The surface this nanobody covers is a patch of helices and adjoining loops, where nonpolar side chains lie among polar and acidic ones. It belongs to a DUF4142 domain-containing protein from Cytophagales.

Target sequence: MKTSTAGTLLLAACLLTACGNDAKDKAQEQNEARIDKQATAMSDDAKKEAKQVAGYMVDLFSMGLTEYELSKIALQKATNPEVRSYAQQAMNAHQQSEKSLRDAARQLNVTLPAGLSDDGEDRVSELQNTKAGTAFDIQYLKEMGTVNNKTIDLAKDLRDDAPTDQVRDIAKKILADDNTHKDRAKQLKNVLE

Starting nanobody: EVQLVESGGGLVQPGGSLRLSCAASGFSLSSPSPIGWVRRAPGKGEELVAYLIPVFNSTWYADSVKGRFTISADISKNTAYLQMNSLRVEDTAVYYCARGKRFFSTPSAVDYWGQGTLVTVSS

Predicted starting complex, target first:
């Protein structure tokens, strides 16, 4: 019954020695290392600004992966048909924003995360382990609201600091979509409570 | 006190090559602001040709020049370059070195201009 005890101890030791294993953190460490390697030719202020822009893109992409995985679970487990419809719309919007963010990252030579962050994995695992029913539907909508609040803030920061019109326009579209999804999640949650 | 000084224009045959230089002073090309080239052909408006954001090693090219032109910089010399290959008659223009703010997508977003260098492509 307790088959994870030895594995848990090993994982704890690995976490202490490999604090940078989070996919989001690994991507940003690579971006910062790349930017720092130009230190002899670049000002400290320029590097700091570039690191901030890369960080916004990494975090925004990471939260987008979380939204996608949460919505995929909800498409399978939600009992309310409007919640399933919301989940499908969120997945569709993510596919568009993911393509756009990958294109922008390629333009700026920014490395994006290869998978979920630790926070994203925790949120996905918690929702996956919630039994289907109205409580599941409410929990999904609450998690989407929480993630959308974070992505709205990140999209505003990226919009304001974008070095090109392409990146700024992508941030503006994500911001508009996330506001729409946040409002709809709130409306659905109010109906179910 | 920002200055942009272009050089390298001239007369060239179709299919030929030119290299434009832009020596910058009063600011560092290491800054996040785009540095690039705008051209003005006779009887036409201004066209953004290419830009570079050196801190990201990021480049952009207009479709009309993609694959033929290459923008680069030597940060130690604070100088940007535009290598123009496979030149066409349609590339005939005055080429301006330009520094843009964050929104370097149109010439109206340029905050500093060079005086321009003429490129003539003619047989």
């Amino acid at each position: 019954m307790k088959t994870s005890t030895a594995g848990t101890l090993l994982l704890a030791a690995c976490l202490l020695t490999a604090c940078g294993n989070d996919a989001k953190d690994k991507a940003q460490e690579q971006n910062e290392a790349r930017i720092d390697k130009q230190a002899t030719a670049m000002s400290d202020d320029a590097k700091k600004e570039a690191k901030q822009v890369a960080g916004y893109m990494v975090d925004l992409f990471s939260m987008g992966l979380t939204e996608y995985e949460l919505s995929k679970i909800a498409l399978q487990k939600a009992t309310n048909p409007e919640v399933r419809s919301y989940a499908q719309q969120a997945m569709n919007a993510h596919q568009q924003s993911e393509k756009s963010l990958r294109d922008a990252a390629r333009q700026l030579n920014v490395t994006l995360p290869a998978g979920l962050s630790d926070d994203g994995e925790d949120r996905v695992s918690e929702l996956q382990n919630t039994k289907a029913g109205t409580a599941f539907d409410i929990q999904y909508l609450k998690e989407m609201g929480t993630v959308n609040n974070k992505t709205i803030d990140l999209a505003k920061d990226l919009r304001d600091d974008a070095p090109t019109d392409q990146v700024r326009d992508i941030a503006k579209k994500i911001l508009a979509d996330d506001n729409t999804h946040k409002d709809r999640a709130k409306q659905l949650k109010n109906v179910l409570e | 006190e920002v200055q942009l000084v272009e050089s390298g224009g001239g007369l060239v045959q179709p299919g030929g090559s030119l290299r434009l230089s832009c020596a910058a002073s009063g600011f560092s090309l290491s800054s996040p602001s785009p540095i690039g080239w705008v051209r003005r052909a006779p009887g036409k408006g201004e066209e953004l040709v290419a830009y570079l954001i050196p801190v990201f090693n990021s480049t952009w090219y207009a479709d009309s020049v993609k694959g033929r032109f290459t923008i680069s910089a030597d940060i130690s010399k604070n100088t940007a370059y535009l290598q123009m290959n496979s030149l066409r008659v349609e590339d005939t223009a005055v080429y301006y070195c330009a520094r843009g703010k964050r929104f370097f997508s149109t010439p109206s977003a340029v905050d500093y201009w060079g005086q321009g260098t003429l490129v003539t492509v003619s047989s």

All structures and outcomes here are computed predictions, and none has been tested by experiment. Each candidate is made from the template, the best design so far, and compared with it. Numbering is sequential along each chain and follows no antibody scheme. Residues belong to the binder unless marked as the target's.

## Candidate 1

In CDR3, F103 grazes target D165 and S105 hydrogen-bonds to it. What do F103L and S105V do together?

Prediction: The candidate comes out about level, and the template stays. L103 brushes target T164, while V105 finds no lasting partner. The serine's hydrogen bond seems dispensable.

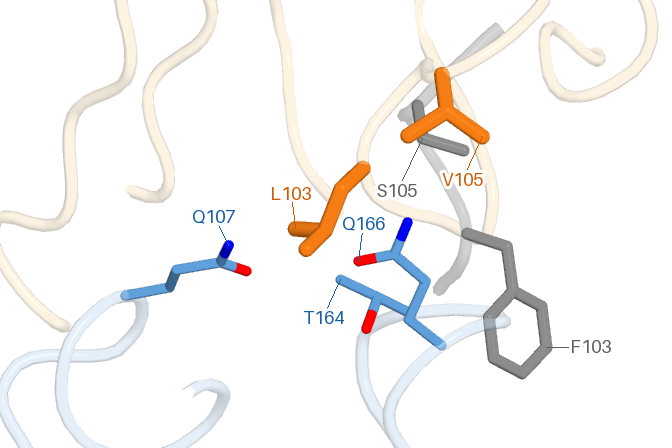
F103L and S105V near target Q107, T164 and Q166, with the old binder laid onto the new pose, old side chains gray, new ones orange and target residues blue. Each close-up shows one of several predicted models, with close polar atoms joined by dashes; a bond that most other predictions lack is treated as absent in the text.

## Candidate 2

S30 in CDR1 rests against target M42. How does S30F fare?

Prediction: It comes out behind. The binder cannot be placed reliably, so its contacts are unknown. A phenyl ring may be too bulky beside this target loop.

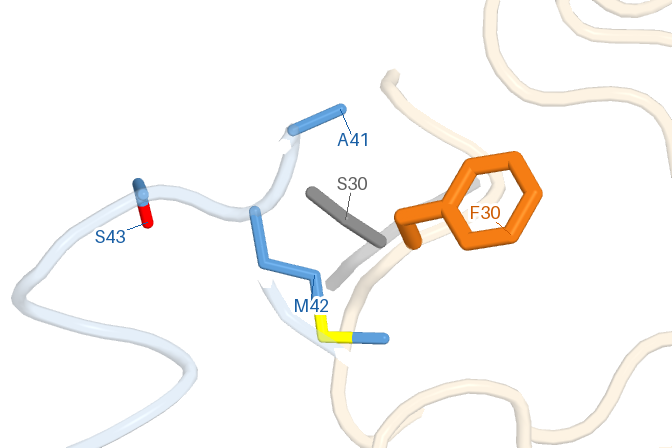
S30F beside target A41, M42 and S43.

## Candidate 3

In CDR2, Y51 hydrogen-bonds to target Q107, and V55 lies against target M42 and A50. What follows from Y51H with V55R?

Prediction: The pair falls far behind, with no dependable pose. A long, charged arginine plausibly suits valine's nonpolar site poorly, though the histidine may share the blame.

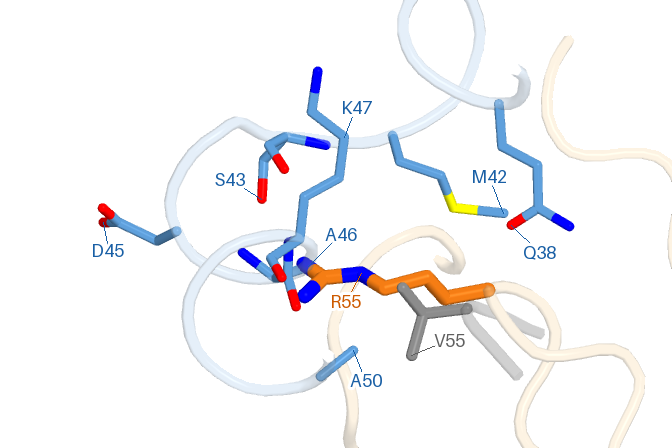
V55R laid onto the earlier design's pose, near target M42, A46, K47 and A50.

## Candidate 4

F104 in CDR3 only skims target D165. Does F104H matter?

Prediction: This candidate comes out far ahead and becomes the template. H104 holds no steady contact, but CDR2 engages target Q107 more fully: S58 and the backbone of T59 gain hydrogen bonds to it, and W60 settles against it. The benefit looks indirect, perhaps from removing a poorly buried hydrophobic ring.

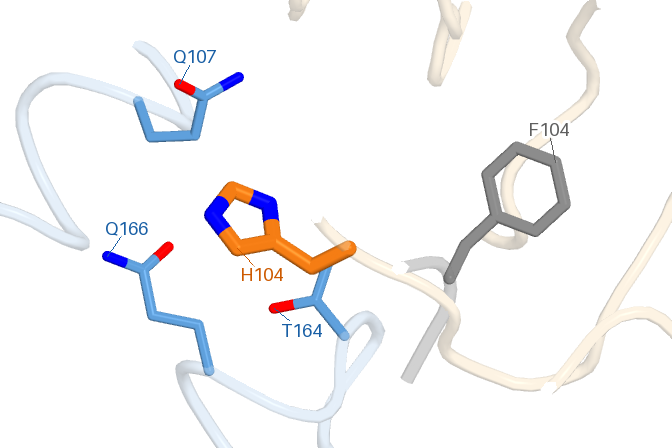
F104H near target Q107, T164 and Q166, with the old binder laid onto the new pose.

## Candidate 5

S30 sits against target M42, and F103 lightly touches target D165. Where do S30M and F103Y leave the design?

Prediction: Far behind the template, and without a trustworthy pose. The two effects cannot be separated, but the result agrees with S30F in suggesting that position 30 prefers a small side chain.

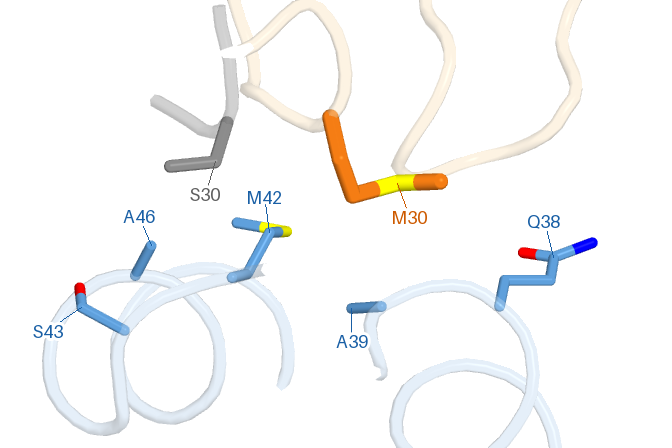
S30M among target Q38, A39, M42, S43 and A46.

## Candidate 6

Y51 now just brushes target Q107 and T164, while the backbone of T59 hydrogen-bonds to that glutamine. What happens with Y51S and T59S in CDR2?

Prediction: The design comes out behind. Neither serine keeps a steady contact. H104 gains a hydrogen bond to target Q107, but S58 loses its bond to that side chain and W60 loses its packing there. Trimming both residues probably loosens this part of CDR2.

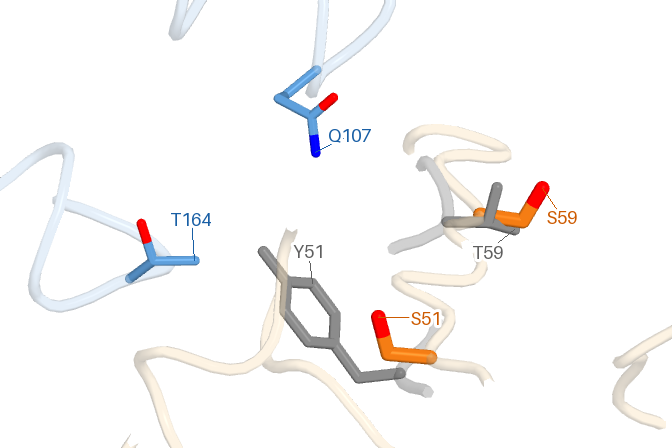
T59S and Y51S with target Q107 and T164.

## Candidate 7

Y51 skims target Q107 and T164, and its CDR2 neighbour I53 skims target L108, P163 and T164. How do Y51F and I53V compare with the template?

Prediction: They land far behind. F51 leans on target T164, and binder V53 grazes target P163 and T164. F103 and H104 gain contacts with target D165, while W60 leaves target Q107. These contacts do not explain so large a drop from removing a hydroxyl and a methyl group.

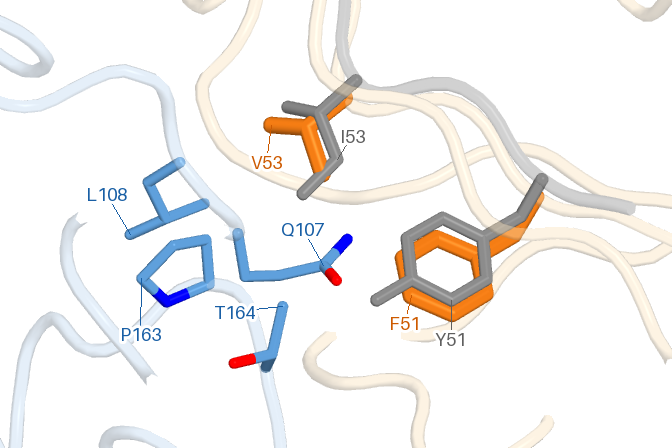
Y51F and I53V with target Q107, L108, P163 and T164.

## Candidate 8

In CDR2, P54 makes slight contact with target M42, and T59 bonds through its backbone to target Q107. What is the effect of P54Y with T59G?

Prediction: The candidate finishes far behind. Y54 lies against target Q38 and hydrogen-bonds with it, and G59 keeps the backbone bond. However, W60 parts from target Q107, and framework I75 from target M42. Losing a proline and adding a glycine may make the loop too flexible for the new contacts to compensate.

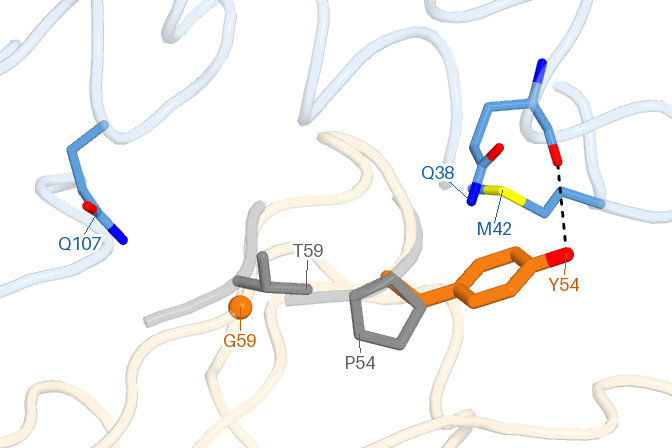
P54Y and T59G with target Q38, M42 and Q107.

## Candidate 9

S58 in CDR2 hydrogen-bonds to the backbone and side chain of target Q107 and touches target L108. H104 has no steady partner. How do S58A and H104D fare?

Prediction: They come out about even with the template and are not kept. A58 still meets target L108, D104 contacts target T164 and bonds to the backbone of target Q166, and Y51 bonds to target Q107. Either serine's bonds matter little or the new ones offset their loss.

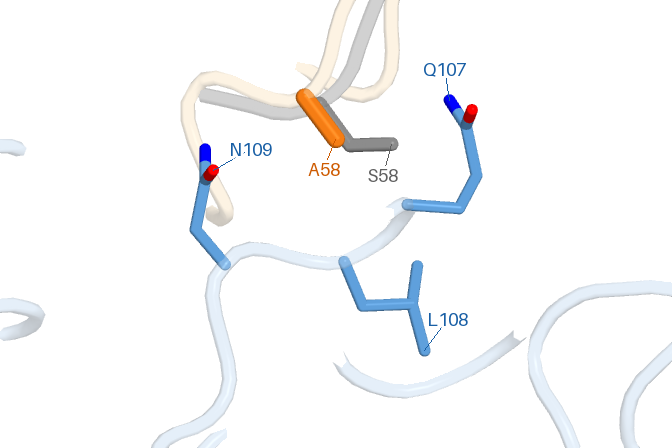
S58A beside target Q107, L108 and N109.

## Candidate 10

R102 in CDR3 lies along target P163 and D165, close to the like charge of target R168. What does R102H change?

Prediction: The standing hardly moves, so R102 stays. H102 rests on target D165 and hydrogen-bonds to it and to target R168, and S105 also bonds to that aspartate. Relief of charge repulsion may balance the lost packing against target P163.

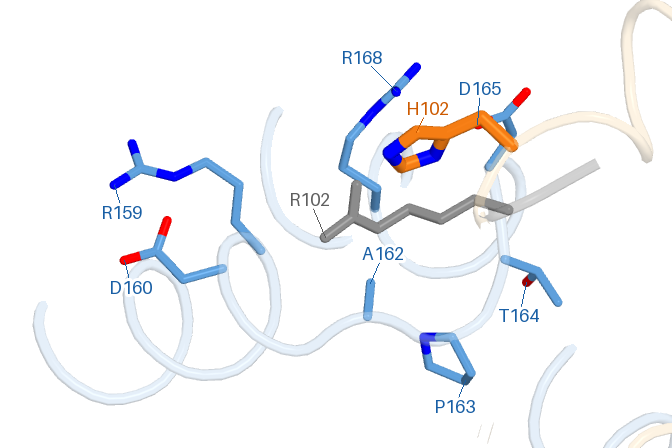
R102H with target D160, P163, D165 and R168.

## Candidate 11

F56 in CDR2 nestles among target A50, V53, L108, V110 and P163, its backbone bonded to target N109. K101 in CDR3 grazes target P163. What comes of F56R with K101Q?

Prediction: This pair comes out far behind, and the binder's placement becomes uncertain. Putting a charge into a hydrophobic pocket is the likeliest cause, although K101Q is not tested separately.

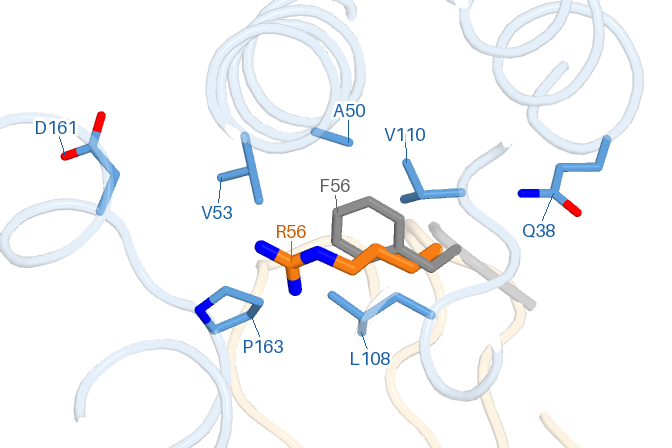
F56R laid onto the earlier design's pose, among target A50, V53, L108, V110 and P163.

## Candidate 12

P32 in CDR1 rests on target E49, and F103 just reaches target D165. Where do P32I and F103M place the design?

Prediction: Ahead, and both mutations enter the template. I32 contacts target E49 and A50, while M103 brushes target T164. S30 gains hydrogen bonds to target S43, and V55 adds target A46. Isoleucine may seat CDR1 better against the helix, but the credit belongs to the pair.

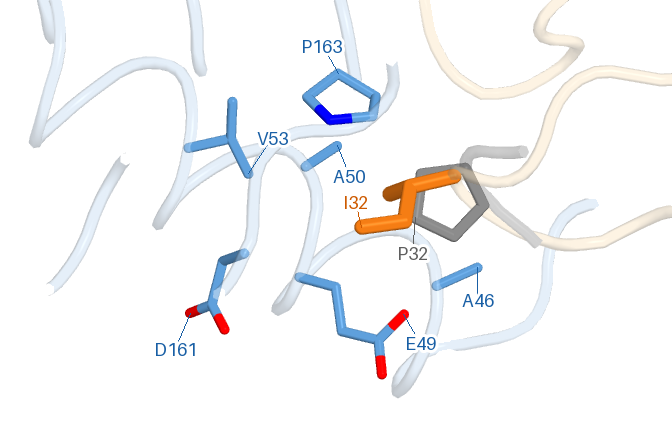
P32I with target A46, E49, A50, V53 and P163.

## Candidate 13

V55 is now surrounded by target M42, A46, K47 and A50. How does V55M do?

Prediction: It drops far behind. M55 touches the same residues and H104 gains contact with target D165, but S30 loses a bond to target S43, W60 its packing against target Q107, and R102 a backbone bond with target D165. The longer side chain probably shifts the binder, so hydrophobicity alone seems insufficient here.

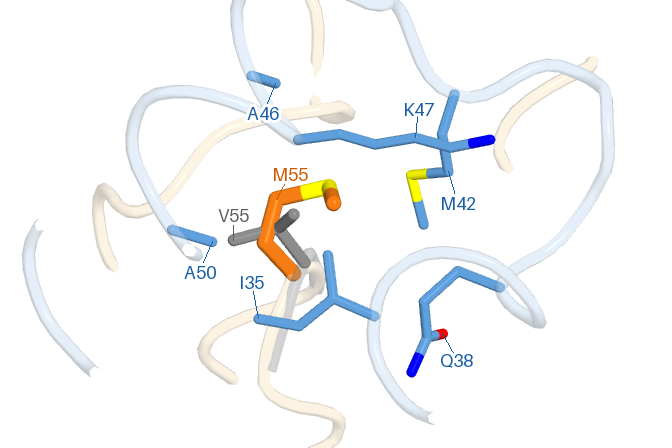
V55M among target M42, A46, K47 and A50.

## Candidate 14

S58 hydrogen-bonds to target Q107 and lies against target L108. What does S58W bring?

Prediction: The candidate ends up far behind, with no reliable pose. Since alanine is tolerated here alongside H104D, tryptophan's bulk is a likelier cause than the missing hydroxyl.

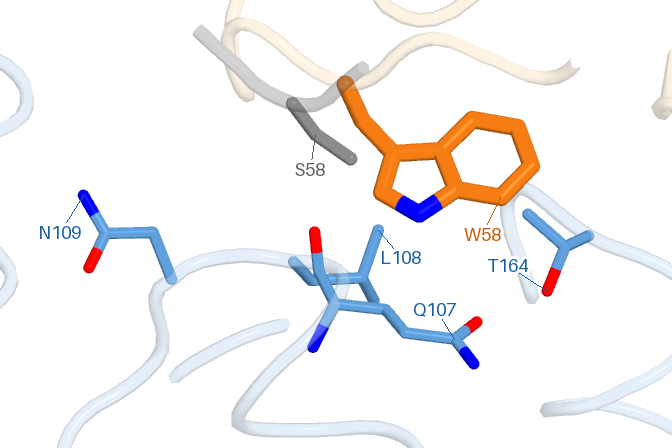
S58W with target Q107, L108, N109 and T164.

## Candidate 15

N57 in CDR2 hydrogen-bonds to target Q38 and, through its backbone, to target N109. H104 now leans on target Q166. What if N57G and H104G remove both side chains?

Prediction: The result is roughly a tie, leaving the template unchanged. G57 keeps the backbone bond, and G104 skims target D165. I32 trades target A50 for target V53 and P163, and I53 also meets that proline, while S58 and R102 each lose a hydrogen bond. Neither removed side chain appears essential, though opposing effects could cancel.

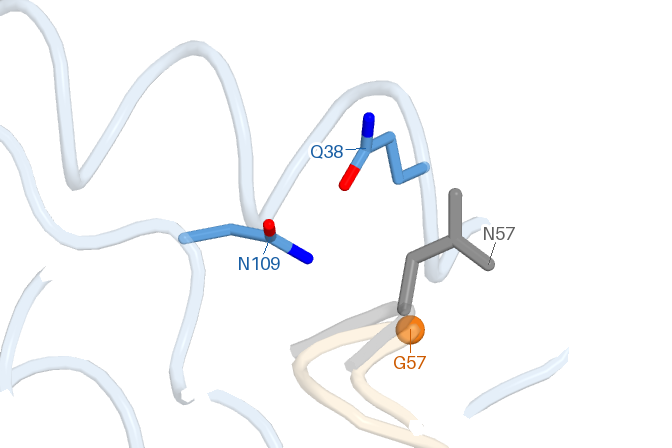
N57G with target Q38 and N109.

## Candidate 16

The ring of F56 sits among target A50, V53, L108 and V110, and its backbone bonds to target N109. How does F56S compare?

Prediction: It comes out far behind, and no convincing pose emerges. Serine presumably leaves the pocket empty. Together with F56R, this single mutation points to a need for a large nonpolar side chain.

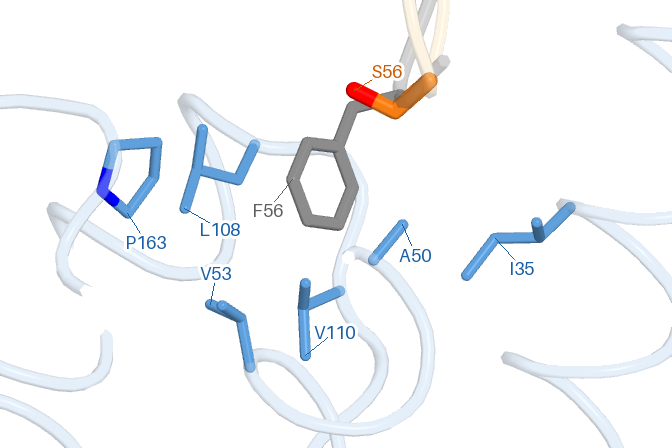
F56S laid onto the earlier design's pose, among target A50, V53, L108 and V110.

## Candidate 17

In CDR3, H104 rests against target Q166, and A109 has a glancing contact with target D165. What results from H104G with A109N?

Prediction: The pair comes out ahead and is carried into the template. Binder N109 hydrogen-bonds to target D165, which G104 grazes. Y51 bonds to target Q107, K101 bonds to the backbone of target D160, and I53 meets target P163, although S58, T59 and W60 give up contacts with target Q107. H104G also appears in a tie, so the asparagine's bond is a plausible contributor, but it is never tested alone.

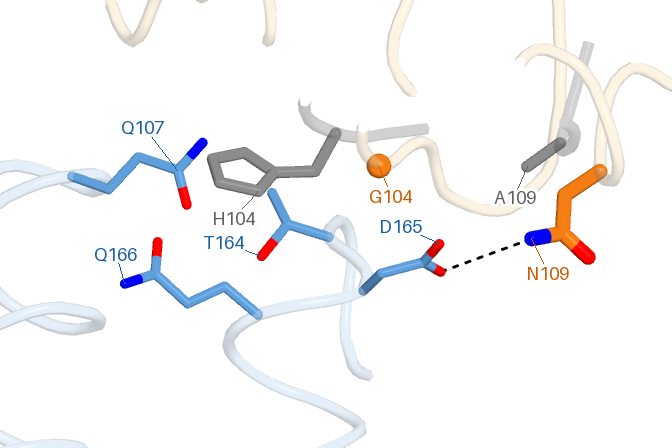
H104G and A109N with target Q107, T164, D165 and Q166.

## Candidate 18

I32 lies against target E49, V53 and P163, and K101 bonds to the backbone of target D160. How do I32P and K101R fare?

Prediction: They come out behind and are not kept. R101 preserves the bond, but P32 reaches only target E49, and S30 loses its bonds to target S43. This mirrors candidate 12 and suggests that isoleucine helps position CDR1, though a cost from arginine cannot be excluded.

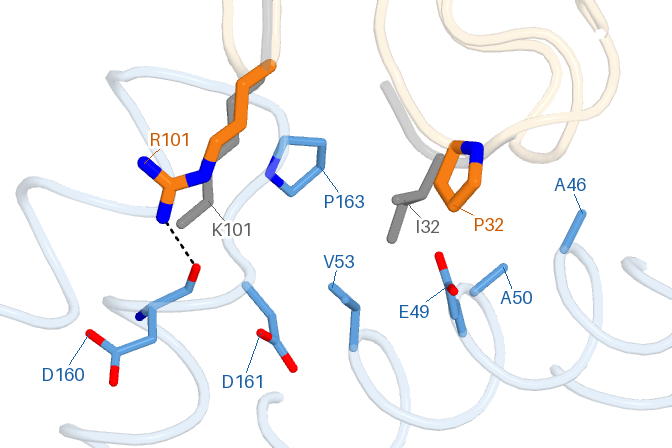
I32P and K101R with target E49, V53, D160 and P163.

## The resulting design

Candidate 17 is the best overall. It differs from the start by P32I, F103M, F104G and A109N, and comes out far ahead of it in the prediction, with a confidently modelled interface.

Its sequence: EVQLVESGGGLVQPGGSLRLSCAASGFSLSSISPIGWVRRAPGKGEELVAYLIPVFNSTWYADSVKGRFTISADISKNTAYLQMNSLRVEDTAVYYCARGKRMGSTPSNVDYWGQGTLVTVSS

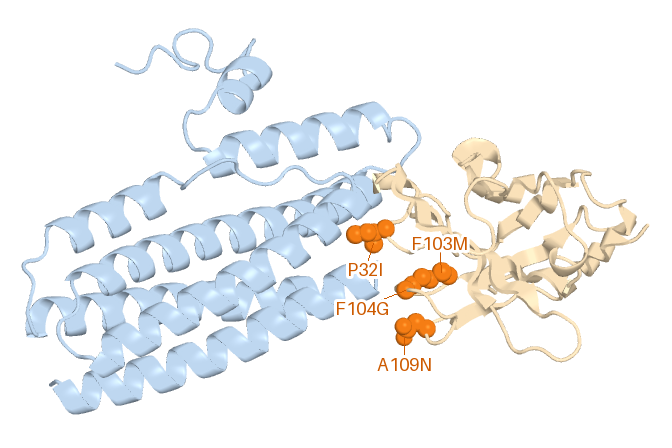
The whole final complex, with the target pale blue, the binder pale orange and the side chains that differ from the start as orange spheres.

## What this target wants

The predictions favor an interface built around CDR2. Position 56 calls for a large hydrophobic side chain such as phenylalanine, filling the pocket of target A50, V53, L108 and V110. Position 55 suits a compact valine against target M42, A46 and A50, and position 58 a small residue beside target Q107 and L108. Y51, I53, P54 and T59 are best retained, although the evidence comes only from paired mutations.

In CDR1, the favored arrangement is a small, polar S30 beside target S43, with an aliphatic I32 reaching target V53 and P163. CDR3 is more tolerant. It does best with polar partners for target D160 and D165, including binder K101 and N109, and with histidine, aspartate or glycine in place of phenylalanine at 104.

The predictions argue against bulk at 30 or 58, long side chains at 55, and small polar or charged ones at 56. They favor preserving this close fit over adding hydrogen bonds at its expense.